Mutating a minibinder against an M23 family metallopeptidase

The target, an M23 family metallopeptidase from an Acidimicrobiia bacterium: MGFLMSLLITGCLAPPVEAPIVDPFRPPTCVWCPGNRGIEFGPTLGHDVLAASAGTVSFSGRVAGVLYVVLQHPDGTRTTYGGLLATERWRGEHVALGETVGTGGFTLHFGLRRGDDYLDPTPMLGRLARRARLVPVDGTPARPAGDQVRCVADGG

The starting binder, 67 residues long: FDEKEFDDFLDDIFDLLLLNFDYGGKYSIEVSGDQPLTIDVKLKKGYSKEEIRKIVRAAVKAALKNQ

Here is the predicted structure of the unmutated complex.
Amino acid sequence: MGFLMSLLITGCLAPPVEAPIVDPFRPPTCVWCPGNRGIEFGPTLGHDVLAASAGTVSFSGRVAGVLYVVLQHPDGTRTTYGGLLATERWRGEHVALGETVGTGGFTLHFGLRRGDDYLDPTPMLGRLARRARLVPVDGTPARPAGDQVRCVADGG
Amino acid sequence: FDEKEFDDFLDDIFDLLLLNFDYGGKYSIEVSGDQPLTIDVKLKKGYSKEEIRKIVRAAVKAALKNQ
């Protein structure tokens, strides 16, 4: 039985940037082995990069010249935003869902982890959907285009 | 930092170093904020995760003492 009902509750992340995924999650088989501990979006240069979930900045800075922001979330996960061109966020700051984390560089690294476990963020991404101009058969008018996060499961 | 905040900070640095590994060498970590912190770490390819964590912990403690 376990927690099957909890699996119906959303663990949704907003896409952090309006760009396609260009490299999928492929965790390395060893510390020094090639791989990808997150996913890569691109091209992202100059794009606004948004918090995928509300959280608190746990790291802001450069590692080996690469600019990162990390958000700590109440559910115990962290999201990592790497390859940023610029950021005005610093450690301790709260960032709401969809608020700016920074500006994208050529590609954006997006990571999701819980403690020492790297997780594939791809299935957790809601759709950043423009409001469709499709006309429903029930006569509901088309809505103007706009950005909206839609998730697979309802959030509780 | 309390003990948990320090450990969480080290875990972030460790994760970000793993994202930037190539063949070893010197890595610079620059933490932004009200009191910016610069941490320099020297690593060799083949170090275990435990060895890297010990090196990072020592480097962060040294950088904090120099502030």

The site lies mainly on the target's strands. F59, V63, Y68 and V70 form a largely hydrophobic patch, bordered by the positive charges of R78 and R113 and by loops bearing W32, R37, D116 and Y118. The binder lays its first helix across this surface and pairs its first strand, backbone to backbone, with the target's stretch from S60 to A64.

All structures and binding effects described here are inferred by computation, and none has been observed. Each round mutates the template, meaning the best design so far, and is judged against it. Mutations always refer to the binder.

Round 1. E30N: predicted binding deteriorates versus the template. Position 30 lies in the binder's first strand, and both glutamate and asparagine make the same backbone hydrogen bond to target R62. The contacts therefore do not explain the loss. Glutamate may offer a longer-range attraction to the arginine, or may suit a strand better than asparagine does. E30 stays.

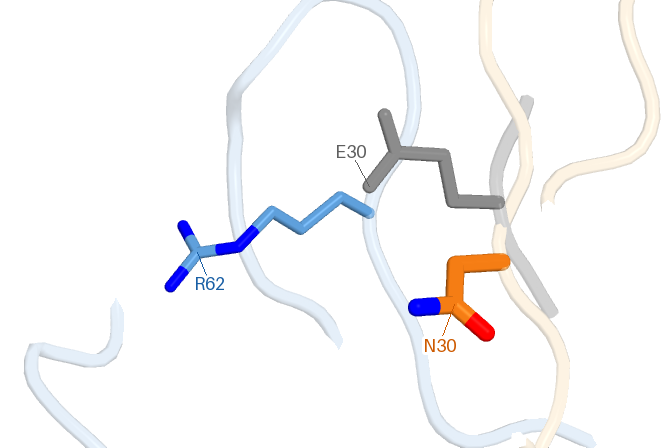
E30N beside target R62, with the old side chain in gray, the new one in orange and target residues in blue. Here and below, any dashes link polar atoms that lie close in one sampled model; the text follows the consensus of the predictions, so the two can differ.

Round 2. The S28D and G33M variant looks like a worse binder than the template in the prediction. In the binder's first strand, S28 has a backbone hydrogen bond to target A64, whereas D28 makes no lasting contact. In the following loop, G33 only grazes target W90, while M33 lies against target F59. The pose shifts: binder D22 gains contacts with target G35 and N36, but binder N20 loses target A64 and Y68, and binder I29 leaves target F59. The new contacts apparently do not repay the old ones. Neither mutation can be blamed alone, and neither is kept.

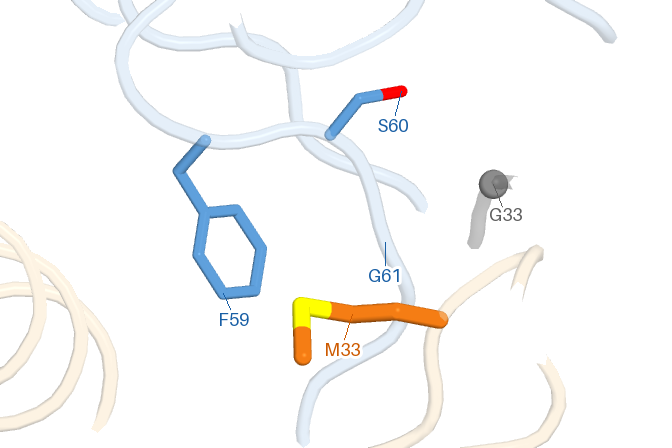
G33M with target F59, S60 and G61, the old binder laid onto the new pose.

Round 3. If L18N and E30A are introduced, binding is expected to weaken greatly. L18, in the first helix, rests against target R37 and hydrogen-bonds to it through the backbone, while E30 pairs with target R62. The variant cannot be placed reliably on the target, so its contacts are unknown. Losing a helix-friendly leucine along with the glutamate could unsettle helix and strand together, but that is conjecture. The template stands.

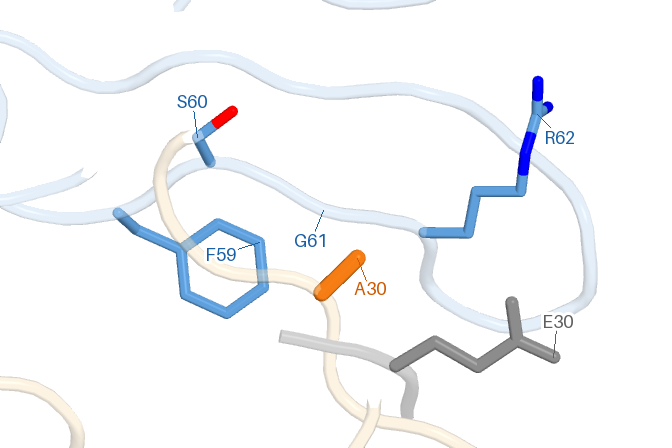
E30A with target F59, S60, G61 and R62, the variant laid onto the earlier design's pose.

Round 4. Once D12E and G33P are made, the binder is predicted to grip the target far more loosely than the template does. D12, in the first helix, hydrogen-bonds to target S58, touches F59 and V70, and forms salt bridges with R78 and R113. E12 keeps the polar links, but now leans against target S58 and R78 and loses V70. P33 settles against target W90. Meanwhile binder D8 loses its salt bridge to target R78, and binder I29 leaves target F59. The longer acid may crowd its site, or proline may constrain the loop. Both are dropped.

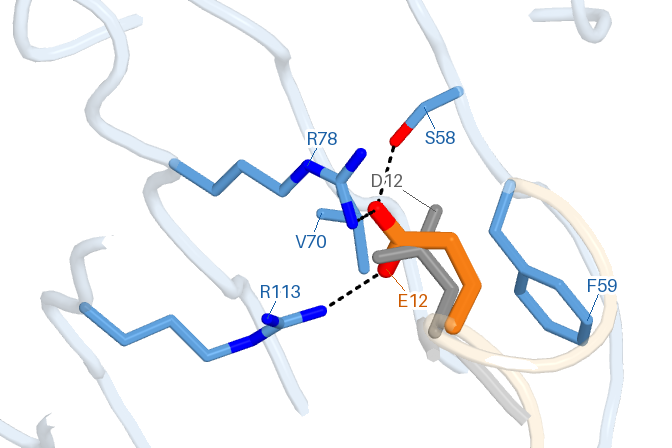
D12E among target S58, F59, V70, R78 and R113.

Round 5. F9Y and L16F: predicted binding deteriorates sharply versus the template. Both sit in the first helix, where F9 touches target F59 and L16 nestles among target F59, V63, Y68 and V70. No trustworthy pose emerges for the variant. A hydroxyl beside a hydrophobic patch and a rigid ring at its centre are both plausible liabilities, which this round cannot separate. The template is unchanged.

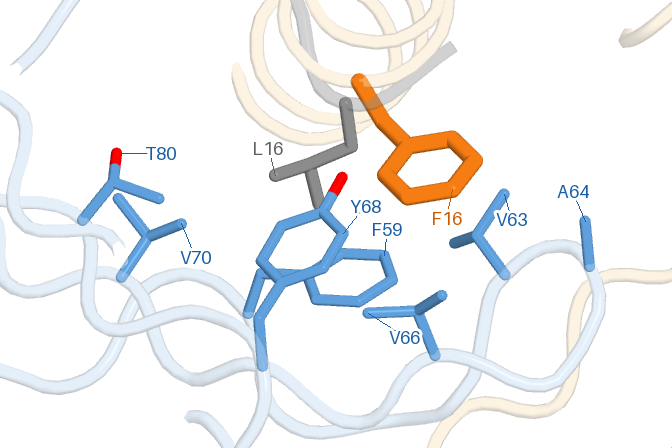
L16F with target F59, V63, A64, V66, Y68, V70 and T80.

Round 6. The D8E variant looks like neither a better nor a worse binder than the template, as modelled. D8, early in the first helix, forms a salt bridge with target R78, whereas E8 only brushes that arginine. The bridge may contribute little, or the retained negative charge may suffice without close pairing. D8 remains.

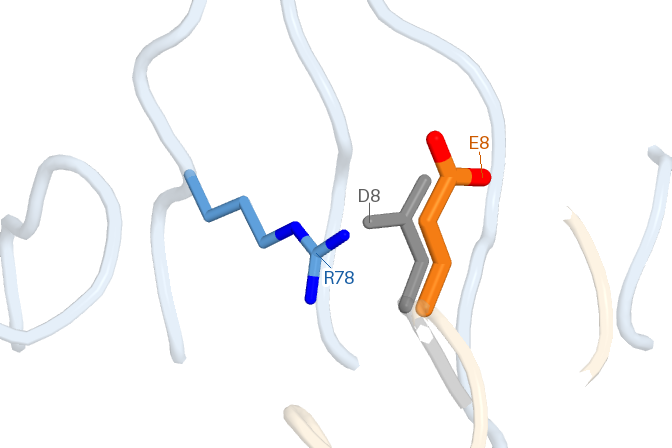
D8E next to target R78.

Round 7. If L19Y and E30M are introduced, binding is predicted to weaken greatly. L19, near the end of the first helix, fits against target R37, Y68 and H109. Y19 keeps these neighbours and adds a hydrogen bond to target H109, while M30 preserves the backbone bond to target R62. The contacts alone give no reason for the decline. Tyrosine may be too bulky here, and removing E30 was already costly in round 1. Neither mutation is adopted.

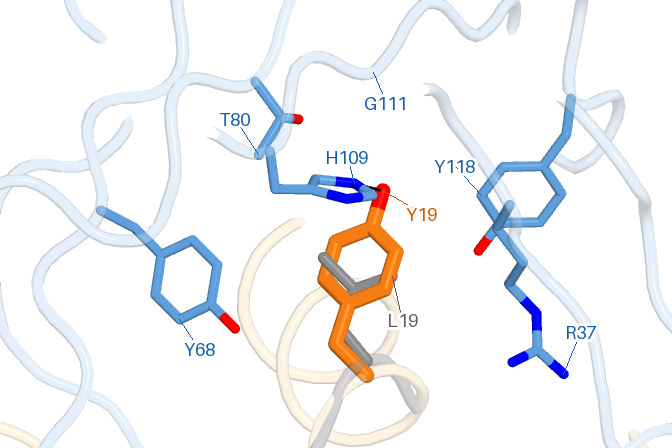
L19Y among target R37, Y68, T80, H109, G111 and Y118.

Round 8. Once L17A is made, the binder is expected to grip the target about as tightly as the template does. L17, in the first helix, only skims target V63, and alanine has no persistent contact. Binder N20 and Y27 now reach target V63, and Y27 replaces N20 against target A64, while binder L18 loses its packing against target R37. Position 17 seems peripheral enough for its neighbours to compensate. The template keeps L17.

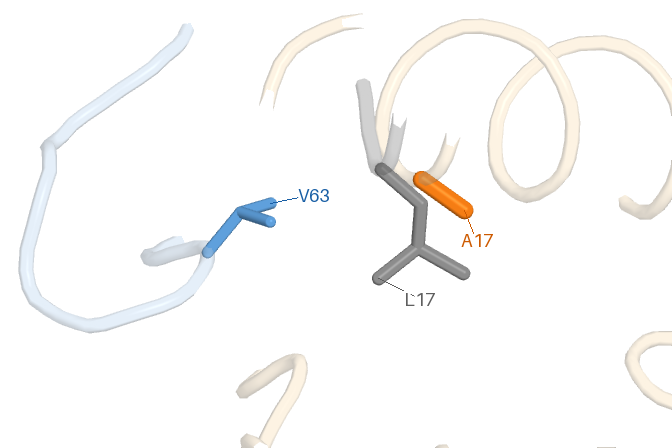
L17A near target V63.

Round 9. G33L: predicted binding deteriorates versus the template. The loop glycine lies just within reach of target W90, but leucine finds no stable partner. Binder F21 also loses target V31, and binder I29 loses target F59. That last loss accompanied methionine and proline at position 33 too, which suggests that this loop needs a small, flexible residue to keep the adjoining strand seated. G33 stays.

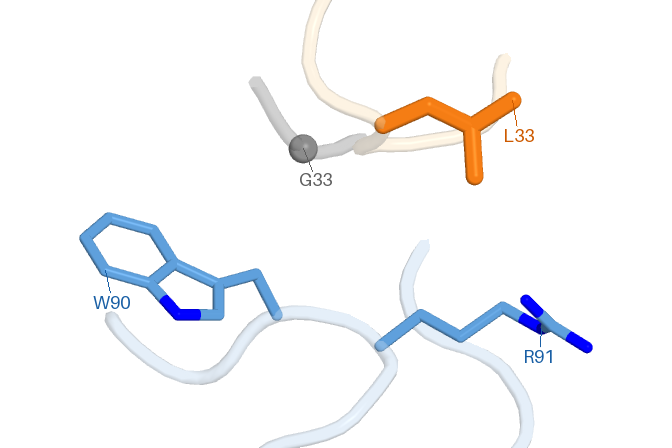
G33L near target W90 and R91.

Round 10. The S28P variant looks like a better binder than the template in the prediction. Proline keeps serine's backbone hydrogen bond to target A64 and adds nonpolar contact with the same residue. Since proline has no amide hydrogen, the bond presumably uses its carbonyl. The ring may also hold this part of the strand in a shape suited to pairing. S28P is carried forward into the template.

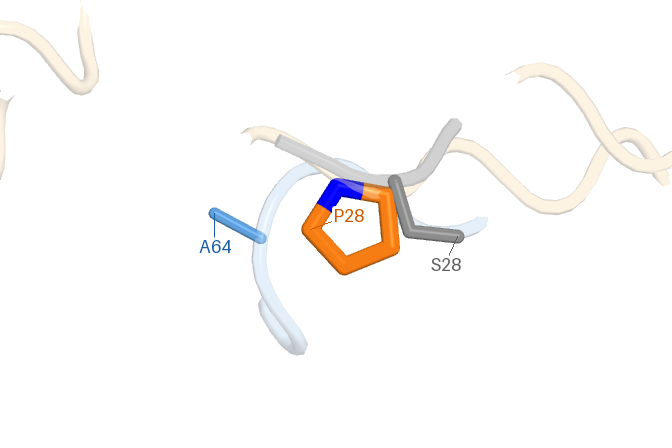
S28P beside target A64.

Round 11. If D11Y and E30D are introduced, binding is expected to weaken. In the current template, D11 of the first helix forms salt bridges with target R78 and R113, although it sits near the like charge of target D116. Y11 trades these for packing against the arginines and target G115, plus a hydrogen bond to the G115 backbone. The binder's strand also slips by two residues: D30 pairs with target A64 instead of R62, binder S32 takes over R62, and binder P28 loses A64. Binder F1 leaves target R91 as well. Either the lost charge pairing or the altered register could be responsible, and both mutations are discarded.

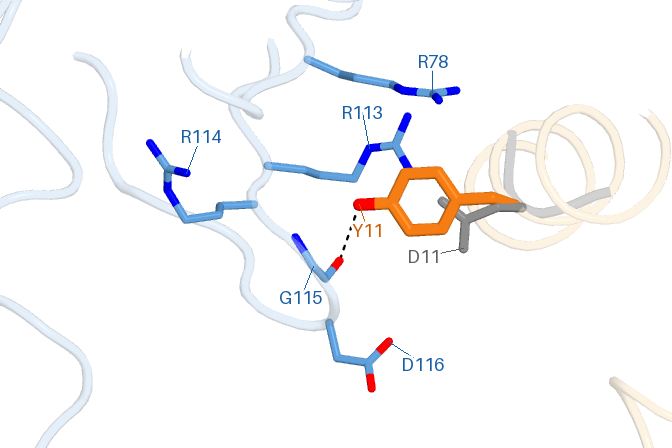
D11Y with target R78, R113, R114, G115 and D116.

Round 12. Once D12E and Y23R are made, the binder is predicted to grip the target far more loosely than the template does. E12 retains aspartate's partners and again presses against target S58 and R78. Y23, in the loop after the first helix, has no regular contact, and R23 only brushes target E40, Y68 and H109. Binder L16 loses target V70, and binder I29 loses target F59. D12E has now accompanied a large decline with different partners, suggesting that its extra methylene disturbs the nearby packing, though it is not tested alone. The template stands.

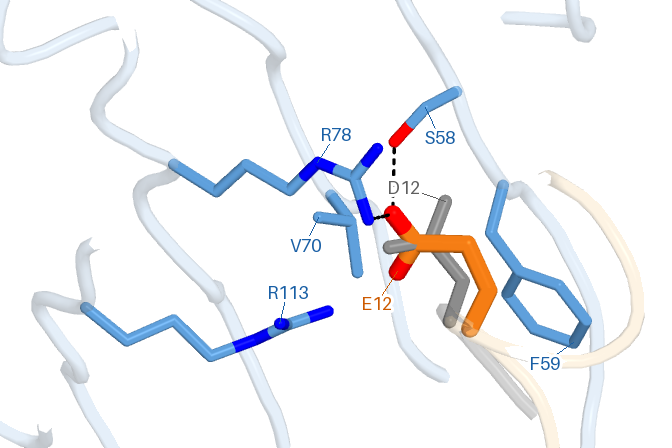
D12E with target S58, F59, V70, R78 and R113.

Round 13. L16F and I52L: predicted binding deteriorates sharply versus the template. F16 touches all of leucine's partners and extends to target T80. In the second helix, I52 is only marginally in contact with target V31 and W32, whereas L52 rests against that tryptophan. However, binder F21 loses target V31 and binder P28 loses its packing against target A64. The larger ring may prop the binder away from the surface, although I52L could contribute. Neither is retained.

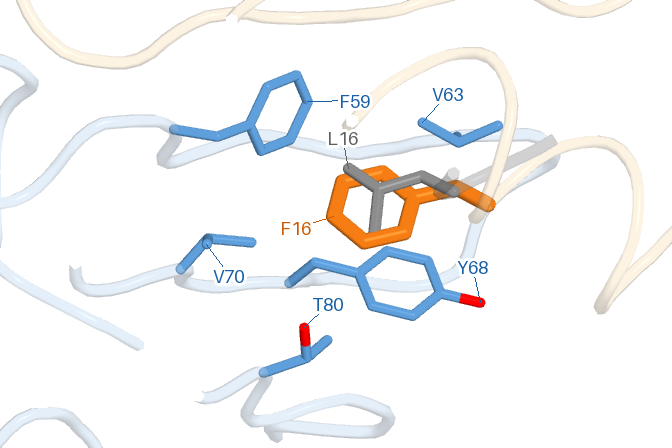
L16F among target F59, V63, Y68, V70 and T80.

Round 14. The D15H and Y23E variant looks like a better binder than the template, as modelled. D15, in the first helix, touches target R113 and Y118, with a salt bridge to the former and a hydrogen bond to the latter. H15 gives up the salt bridge, keeps the other interactions, and adds packing and a hydrogen bond with target D116. Histidine can donate a hydrogen bond to this acid, which aspartate would tend to repel. E23 only grazes target W32, and binder D34 gains contact with target W90. The contacts point toward H15, but the credit belongs to the pair, and both enter the template.

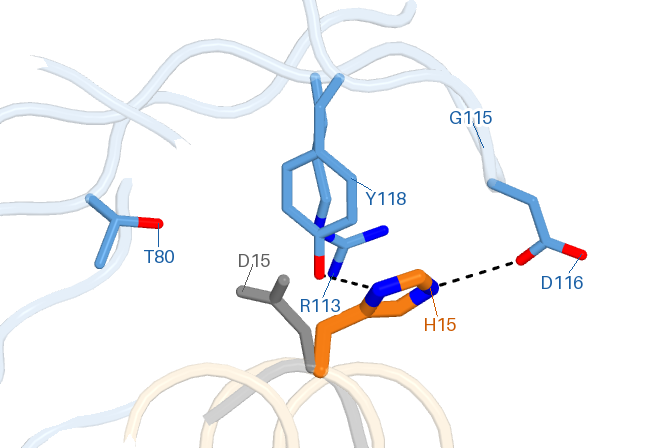
D15H with target T80, R113, G115, D116 and Y118.

Round 15. If L16F and V31I are introduced, binding is predicted to weaken greatly. F16 meets the same target residues as leucine, and I31, in the binder's first strand, touches target F59 just as valine does. Around them, binder D12 loses target V70, binder I13 loses target F59, and binder N20 exchanges packing against target A64 for Y68. Every variant containing L16F has fared much worse, so crowding at position 16 is the simplest inference, though another mutation is always present. The template is unchanged.

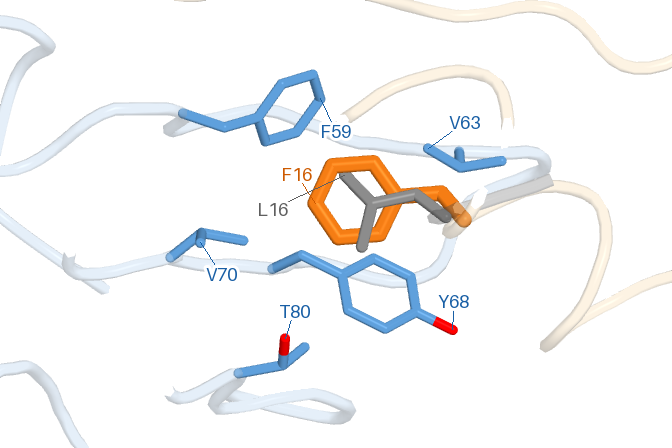
L16F surrounded by target F59, V63, Y68, V70 and T80.

Round 16. Once F1M and G33S are made, the binder is expected to grip the target about as tightly as the template does. The terminal F1 rests against target R91, which methionine only skims. S33, like glycine, makes glancing contact with target W90. Unless the effects cancel, the terminal contact matters little and serine is small enough for the loop. Neither mutation is taken up.

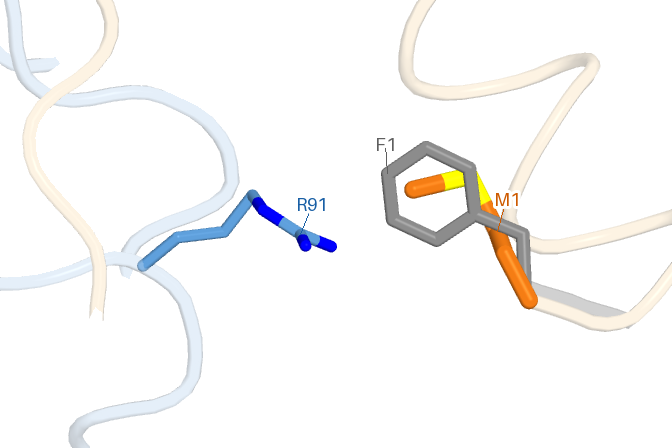
F1M beside target R91.

Round 17. S32W: predicted binding holds steady versus the template. S32, just past the binder's first strand, touches target S60 and shares a backbone hydrogen bond with it. Tryptophan preserves this and spreads over target G61, R62, L67 and T87, while binder E30 gains packing against target R62. However, binder F9 and I13 both lose target F59. The gain at the rim seems to be offset by losses along the helix, and S32 stays.

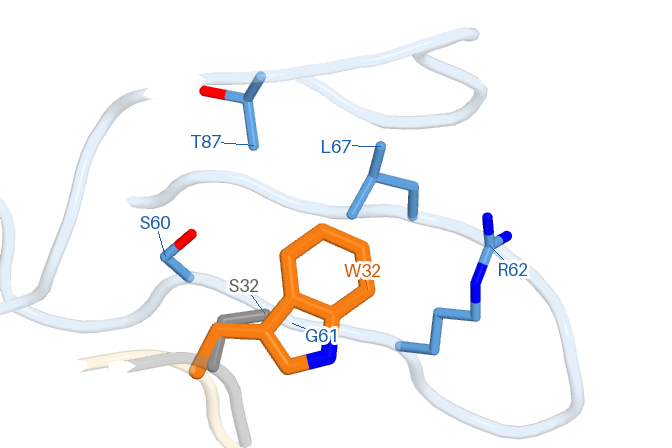
S32W with target S60, G61, R62, L67 and T87.

The best design overall carries D15H, Y23E and S28P. It has a confidently modelled interface and is predicted to bind far better than the starting design.

Its sequence: FDEKEFDDFLDDIFHLLLLNFDEGGKYPIEVSGDQPLTIDVKLKKGYSKEEIRKIVRAAVKAALKNQ

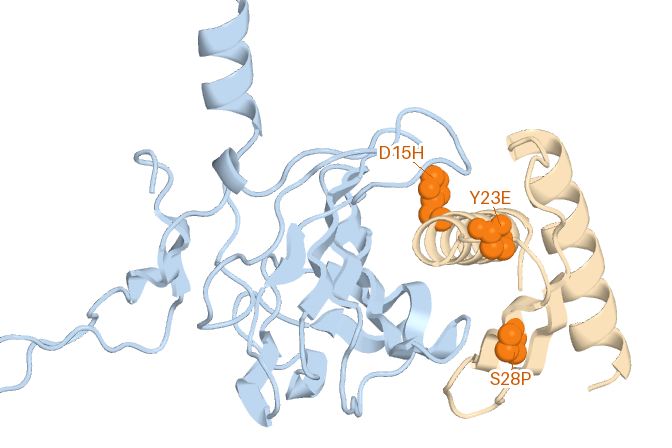
The whole final complex, with the target in pale blue, the binder in pale orange and the side chains that differ from the start as orange spheres.

The predictions favor a binder that fits the hydrophobic patch closely without overfilling it. Binder F9, I13, L16, I29 and V31 gather around target F59, and binder L19 sits against target R37, Y68 and H109. Leucine is preferred at positions 16 and 19, where aromatic replacements appear only in much poorer pairs of mutations.

On the polar side, the predictions favor aspartate at binder positions 11 and 12 facing target R78 and R113, and histidine at 15 facing target D116 and Y118, the last supported only in combination with E23. Along the strand they favor proline at 28 against target A64, glutamate at 30 opposite target R62, and glycine or serine at 33. Binder positions 1, 8, 17 and 32 tolerate the replacements tried.

The changes to avoid are lengthening D12, replacing E30, placing a bulky or rigid residue at 33, and shifting the strand's register. In these models, added contacts are no sure gain when they loosen the packing around target F59 and A64.